# Mutating a minibinder against a Francisella tularensis histidine phosphatase

The starting design is a 63-residue minibinder that threads its first strand between two stretches of the target, a histidine phosphatase superfamily protein from Francisella tularensis. Every structure and binding outcome here is computed, not measured.

Target sequence, possibly a single domain: MIVAQAHGKPLPKGLSQEDADQIIALTDWGLAQQFKSQKVSYIMGGKLTNRMIEDLNNAANGKSKYKMTYYSGHDLTLLEVMGTLGVPLDTAPGYASNLEMELYKDGDIYTVKLRYNGKYVKLPIMDKNNSCSLDALN

Starting binder: SPEEFIRALEALGSPNARRVAERVRDFFANRDDNVVREVILDADGDELRLIISTSDIGVEHVN

Folding the sequences together gives this model.
Amino acid sequence: MIVAQAHGKPLPKGLSQEDADQIIALTDWGLAQQFKSQKVSYIMGGKLTNRMIEDLNNAANGKSKYKMTYYSGHDLTLLEVMGTLGVPLDTAPGYASNLEMELYKDGDIYTVKLRYNGKYVKLPIMDKNNSCSLDALN
Amino acid sequence: SPEEFIRALEALGSPNARRVAERVRDFFANRDDNVVREVILDADGDELRLIISTSDIGVEHVN
Repeated sequence: MIVAQAHGKPLPKGLSQEDADQIIALTDWGLAQQFKSQKVSYIMGGKLTNRMIEDLNNAANGKSKYKMTYYSGHDLTLLEVMGTLGVPLDTAPGYASNLEMELYKDGDIYTVKLRYNGKYVKLPIMDKNNSCSLDALN
Repeated sequence: SPEEFIRALEALGSPNARRVAERVRDFFANRDDNVVREVILDADGDELRLIISTSDIGVEHVN
């Protein structure tokens, strides 16, 4: 049924769209539970998470003049990275989900904000404005 | 250039390529001058890393 929707096929007879949506939601919830463990998340996605933070550090240190780094991953990739950052997702990401890390410079200070699907994400180290210094993120 | 890369992606016509092109276009069109770097991770499944400047775009596989 999930495969049928992914391939654009009609739902099986006797199964409503509401039933299919509930099954998908339960599956997405189940997948996300494994990544509630920061240790599990780090084992699987720590390398990528560190690479994304390295991109920010390279920009701040003048080692890189790129404006944007874009990683094309998948639902597990987002689960792994969010779990590593200490803000695990409650369900697997939907189609076209994204995480954005924005590095700001205000005078001599570098700060970071994160958004998941356009909404600010507050890491444990972040202040009331949903931001932290780049140094704190390292 | 970013414009050439965007046109190339749009010419491919796939849904993934169009979404990436839109993100790149939106980034350069709506930039906050105080944003020094943006790092994006999406869930589209190509396992690629794109590295974008005002003049060049790099691509590599993410392992």

Binder residues 36 to 43 make backbone hydrogen bonds with target K67 to G73 on one side and target S97 to L103 on the other. Binder V39 and L41 reach toward the target's helices, while the binder's second helix lies over target K67, M68 and Y70.

## Round 1: R31->E

With R31->E, binding to the target drops, per model. R31 sits in a binder loop near the similarly charged target K67. Glutamate should relieve that repulsion, yet the variant cannot be placed reliably, and the contacts don't explain why.

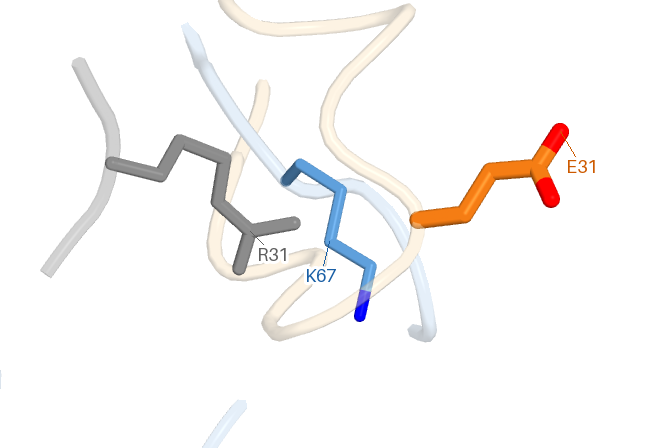
R31->E near target K67, overlaid on the earlier pose, with the old side chain gray, the new one orange and target residues blue. In every panel, a dashed line is a polar contact in that particular model; some don't hold up in repeat predictions, and the text doesn't count them.

## Round 2: F27->Q + R37->L + E38->D

As for F27->Q + R37->L + E38->D, the binder is predicted to bind worse, and its placement is uncertain. Helix residue F27 rests on target K67 and M68, strand residue R37 hydrogen-bonds to target D55, S64 and Y66, and E38 lies near target E100 and E102. Leucine cannot make R37's side-chain bonds and aspartate keeps the repulsive charge, but no single cause is isolated.

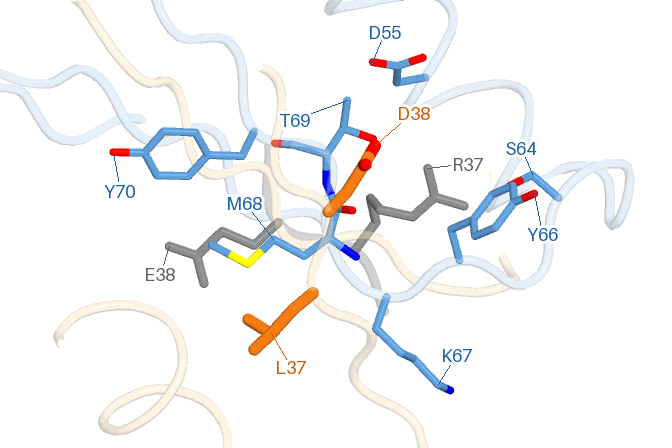
R37->L + E38->D on the earlier pose, with target D55, S64 and Y66 to Y70.

## Round 3: N16->R + N34->D

For predicted binding, N16->R + N34->D is detrimental. N16, in the binder's second helix, has no stable target contact, and loop residue N34 touches target K105 through its backbone. The variant has no dependable docking, which those contacts don't account for.

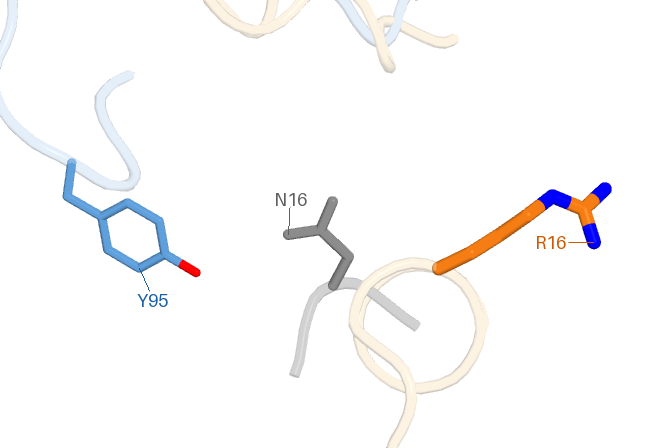
N16->R on the earlier pose, with target Y95.

## Round 4: N16->F + L41->Y

Try N16->F + L41->Y, and modelled binding falls, with no clear position for the binder. L41 normally nestles among target L48, M52, Y71, T77, L78 and V81. A bulky tyrosine may suit that largely nonpolar pocket poorly, though F16 could contribute too.

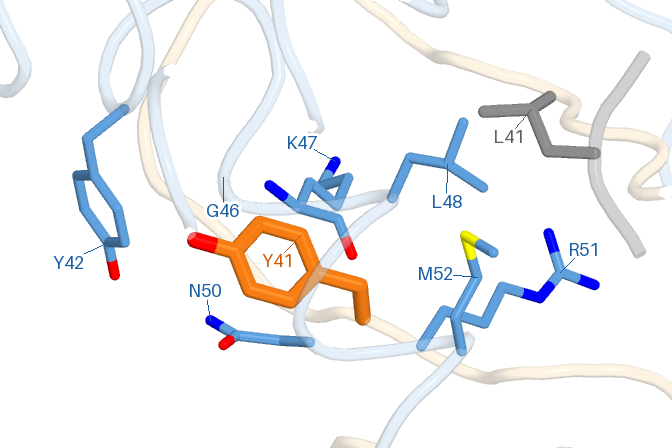
L41->Y on the earlier pose, with target residues including L48, R51 and M52.

## Round 5: D42->I

After D42->I, the binder is expected to bind far better. D42, on the first strand, hydrogen-bonds to target Y70. Isoleucine gives up that bond but keeps the backbone pairing and touches target Y70, A96 and N98. This spot probably favors a nonpolar side chain over a charge that is costly to strip of water.

Elsewhere, binder F5 gains contact with target M68 and Y70, and N16 with target A96, while R19 leaves target Y95. This becomes the best design so far.

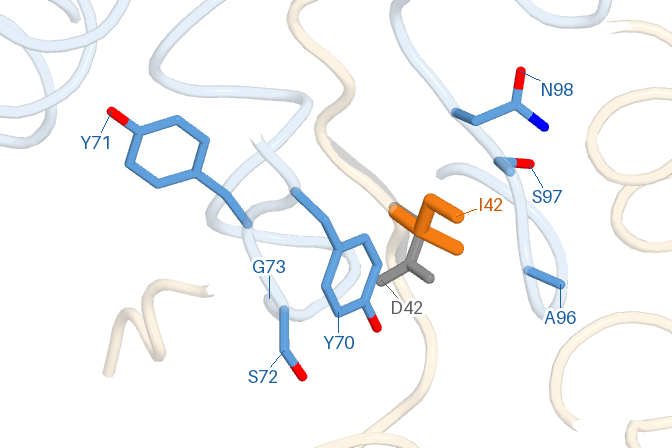
D42->I with target Y70 to G73 and A96 to N98.

## Round 6: N16->F + R37->F

N16->F + R37->F is strongly detrimental to computed binding and leaves the docking unresolved. Phenylalanine cannot replace R37's hydrogen bonds to target S64, T69 and Y66, which is one plausible cause. F16 also puts a large ring where N16 meets target A96, so the blame stays open.

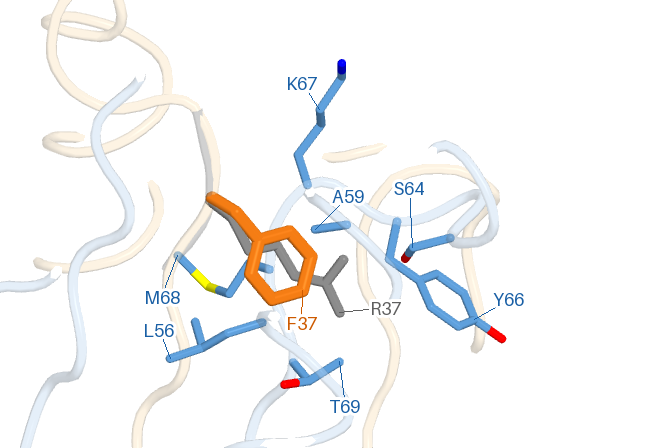
R37->F with target L56, A59, S64 and Y66 to T69.

## Round 7: V39->M + D44->E

With V39->M + D44->E, predicted binding drops. M39 keeps valine's contacts with target M52, L56 and Y71 and adds target D55 and M101. In the following loop, E44 keeps aspartate's hydrogen bonds to target Y70 and S72 but nestles less against the serine. The longer side chains may fit less comfortably, though the contacts give no clear explanation.

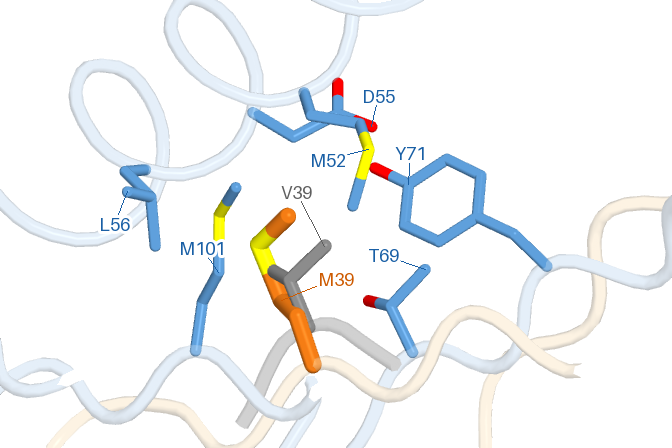
V39->M with target M52, D55, L56, T69, Y71 and M101.

## Round 8: I42->R + D56->E + G58->R

As for I42->R + D56->E + G58->R, the binder ends up binding far worse in the model, without a trustworthy placement. In the best design so far, binder D56 and second-strand G58 pair through their backbones with target K67, M68 and Y70. Putting a charge back at 42, beside target Y70 and A96, is my main suspect, but R58 adds bulk and charge too.

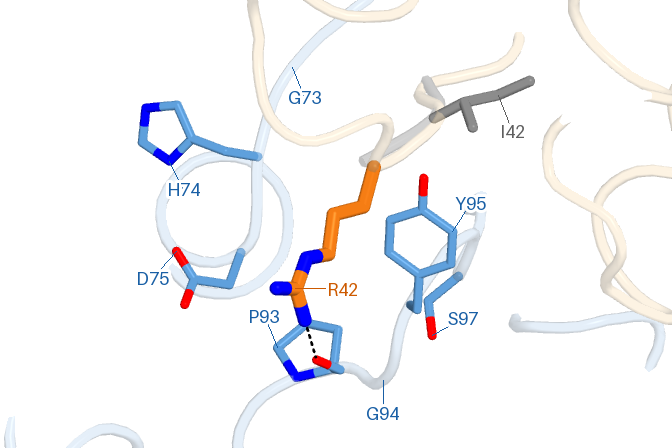
I42->R with target G73 to D75, P93 to Y95 and S97.

## Round 9: N34->D

For predicted binding, N34->D is neutral. The loop residue trades its backbone bond with target K105 for contact with target Y104, suggesting some tolerance here. The mutation is not kept.

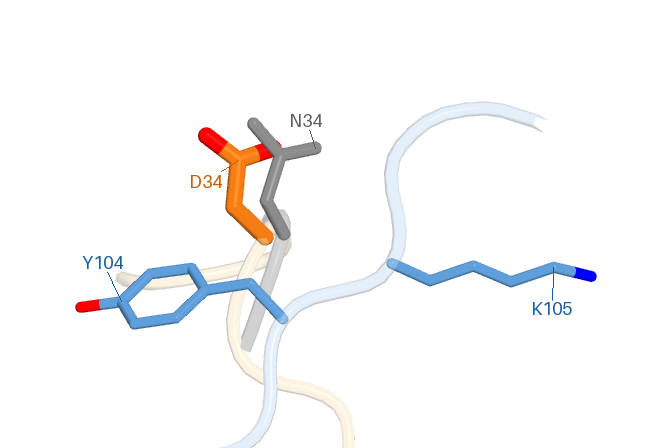
N34->D with target Y104 and K105.

## Round 10: E38->L

Try E38->L, and binding rises, per model. Glutamate at this strand position sits close to target E100 and E102. Leucine keeps the backbone bond to target T69 and loses contact with target M68, so the likely benefit is removing charge repulsion. Binder R19 also reaches target N117. L38 joins I42 in the best design so far.

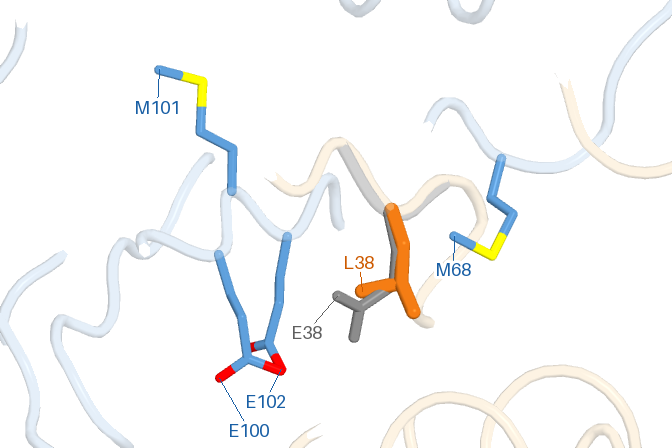
E38->L with target M68 and E100 to E102.

## Round 11: N16->R

After N16->R, the binder is expected to bind about as well as before. Arginine still touches target A96 and adds hydrogen bonds to target S97 and the backbone of target Y95. Binder R23 loses its salt bridge to target E100, and R19 some contact with target N117, perhaps cancelling the gain. N16 stays.

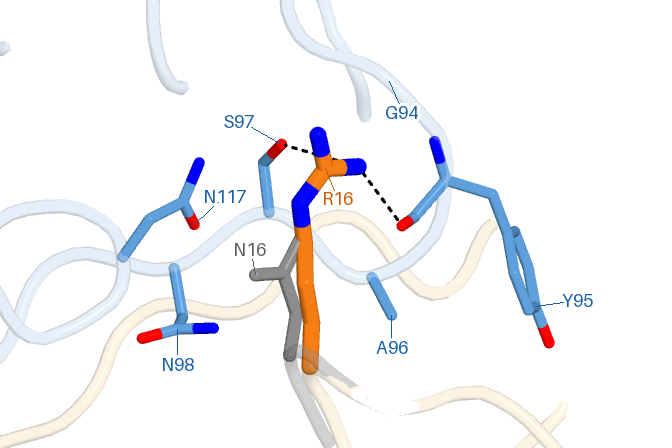
N16->R with target G94 to N98 and N117.

## Round 12: N34->D + V36->P

N34->D + V36->P is detrimental to modelled binding. D34 retains the backbone bond to target K105. P36 touches target L103, Y104 and K105, but proline has no backbone NH, and valine's strand bond to target L103 disappears. Since N34->D was neutral in round 9, proline is the likelier cause.

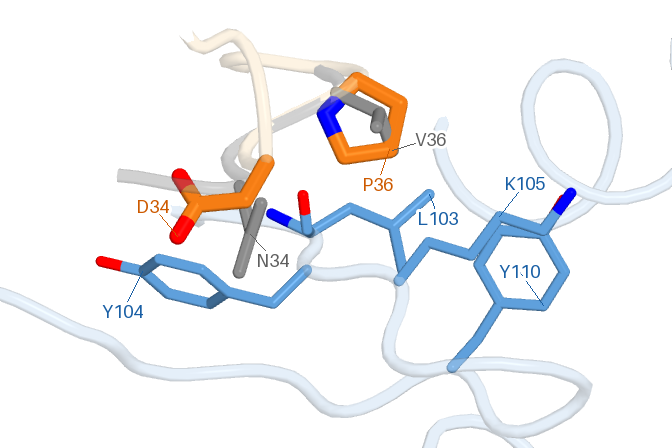
V36->P + N34->D with target L103 to K105 and Y110.

## Round 13: A43->H

With A43->H, predicted binding holds steady. At the end of the first strand, histidine keeps alanine's contact with target H74 and adds target D75 and Y95. Binder S14 leaves target Y95, and G45 loses its backbone bond to target G73. There seems to be room for the ring without a net benefit, and it is not kept.

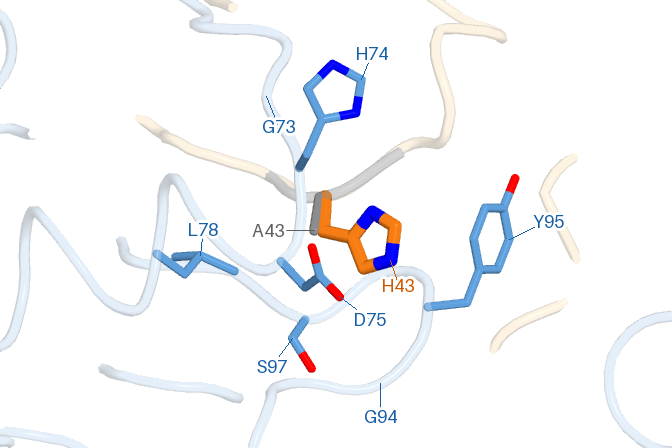
A43->H with target residues including H74, D75 and Y95.

## Round 14: N34->D + L38->E + E47->L

As for N34->D + L38->E + E47->L, the binder is predicted to bind worse. D34 again swaps target K105 for Y104, and E38 restores the negative charge beside target E100 and E102. In the loop, L47 loses glutamate's hydrogen bond to target Y95 and only grazes it. Renewed repulsion fits round 10, though the lost bond may matter too.

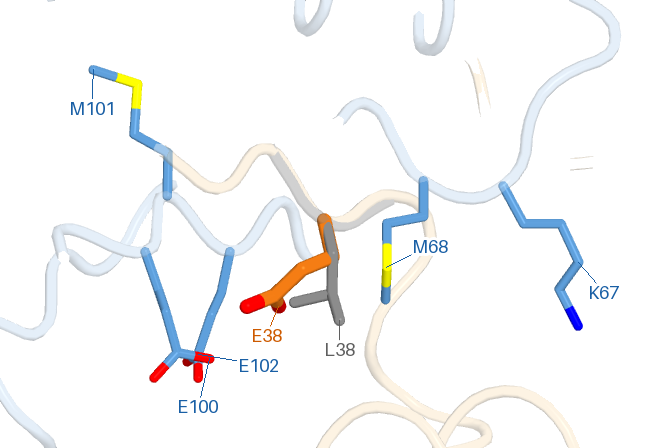
L38->E with target K67, M68 and E100 to E102.

## Round 15: N16->R + R37->Y

For computed binding, N16->R + R37->Y is beneficial. R16 makes the same bonds as in round 11, where it was neutral alone, which points to Y37 or the combination. Tyrosine loses arginine's bond to the target Y66 backbone but lies against target D55 and Y66 and still hydrogen-bonds to target S64 and T69. Its hydroxyl may supply what leucine and phenylalanine lack. Both mutations enter the best design so far.

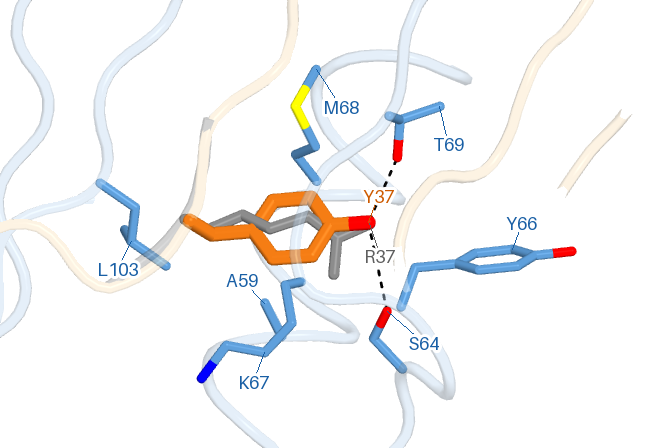
R37->Y with target A59, S64, Y66 to T69 and L103.

## Round 16: L41->K + A43->V + E47->Y

Try L41->K + A43->V + E47->Y, and modelled binding drops. K41 hydrogen-bonds to target T77 but loses target V81 and brings a charge into a mostly nonpolar pocket, a plausible penalty. V43 adds contacts including target L78 and P93, while Y47 abandons target Y95 for H74. Binder V62 also loses its backbone bond to target S72. These effects cannot be separated.

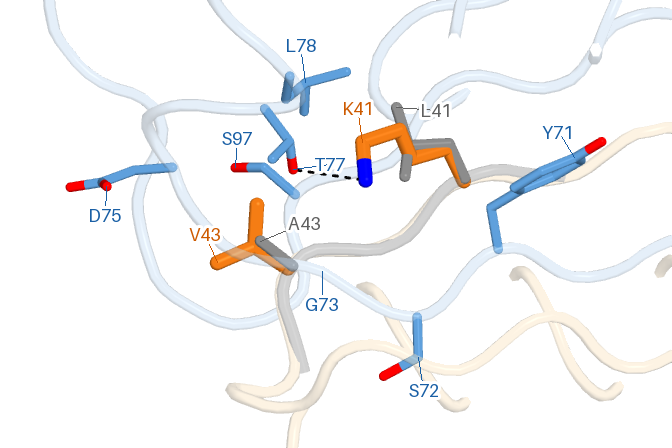
L41->K + A43->V with target residues including Y71, T77 and L78.

## Round 17: S53->I + D56->E

After S53->I + D56->E, expected binding is about unchanged. I53 loses serine's contact with target Y66, while E56 keeps the backbone bonds to target K67 and M68. These loop side chains seem to matter little, and neither mutation is kept.

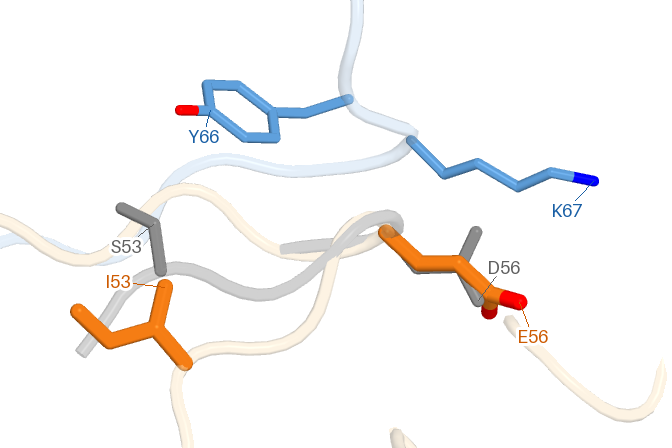
D56->E + S53->I with target Y66 and K67.

## Round 18: I42->M + A43->H + G58->L

I42->M + A43->H + G58->L is beneficial, per model. M42 preserves isoleucine's contacts, and H43 again reaches target D75 and Y95. L58 keeps glycine's backbone pairing and adds a side chain against target Y66 and T69, although binder Y37 loses its bond to target S64. That new nonpolar contact is an appealing explanation, since A43->H was neutral earlier, but it is not tested alone. All three are carried forward.

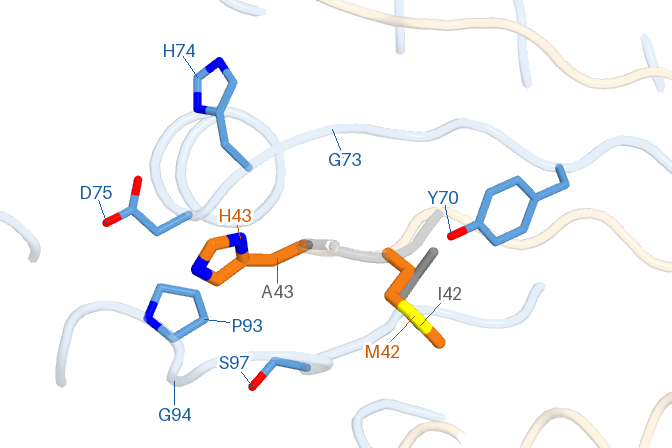
I42->M + A43->H with target residues including Y70, H74, D75 and S97.

## Round 19: F5->V + F28->H

With F5->V + F28->H, predicted binding drops sharply. F5, in the binder's first helix, covers target M68 and Y70, and F28, in the second, covers target K67 and M68. V5 only brushes target Y70, and H28 scarcely reaches target M68. Smaller or more polar replacements probably leave this patch poorly covered, though their shares are unknown.

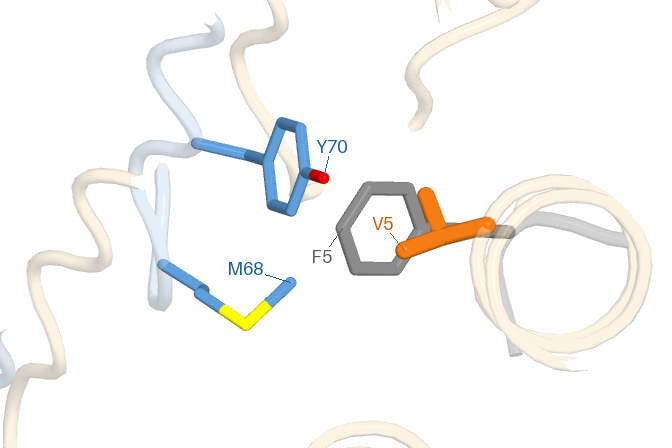
F5->V with target M68 and Y70.

## What this target wants from a binder

The overall best is the round 18 design, carrying N16->R + R37->Y + E38->L + D42->M + A43->H + G58->L. It is predicted to bind far better than the start, with a confidently modelled interface.

Final binder: SPEEFIRALEALGSPRARRVAERVRDFFANRDDNVVYLVILMHDGDELRLIISTSDILVEHVN

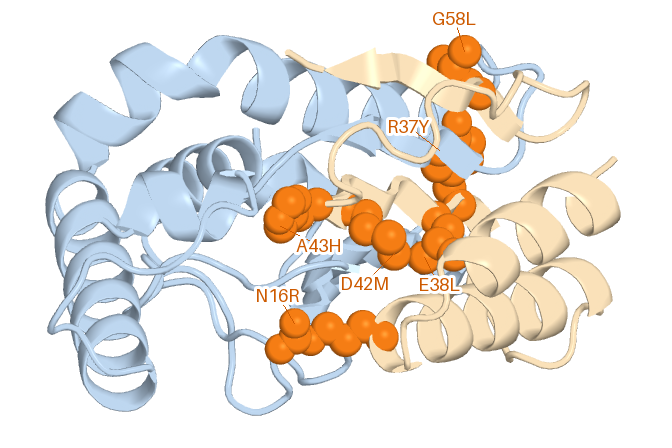
The final complex, with the target pale blue, the binder pale orange and the mutated side chains as orange spheres.

The predictions favor a binder strand at 36 to 43 that pairs with the target on both edges, supported by a second strand running along target M68 to S72. Position 42 gives the clearest lesson: a nonpolar side chain, isoleucine or methionine, against target Y70 and A96. Position 38 does better with leucine than with an acid beside target E100 and E102.

Position 37 appears to want a large side chain that can also hydrogen-bond, with tyrosine favored. V39 and L41 are worth keeping for the nonpolar surface around target M52 and Y71, as are F5 and F28 over target M68. Leucine at 58 looks useful, although this and the advice for 5, 28, 37, 39 and 41 rest on combined mutations. R16 and H43 are tolerated, with no predicted gain on their own.

The models argue against charges at 41 and 42, acids at 38, proline at 36 and shrinking the phenylalanines on the helices. Extra contacts alone do not reliably improve predicted binding, so check what each mutation costs elsewhere.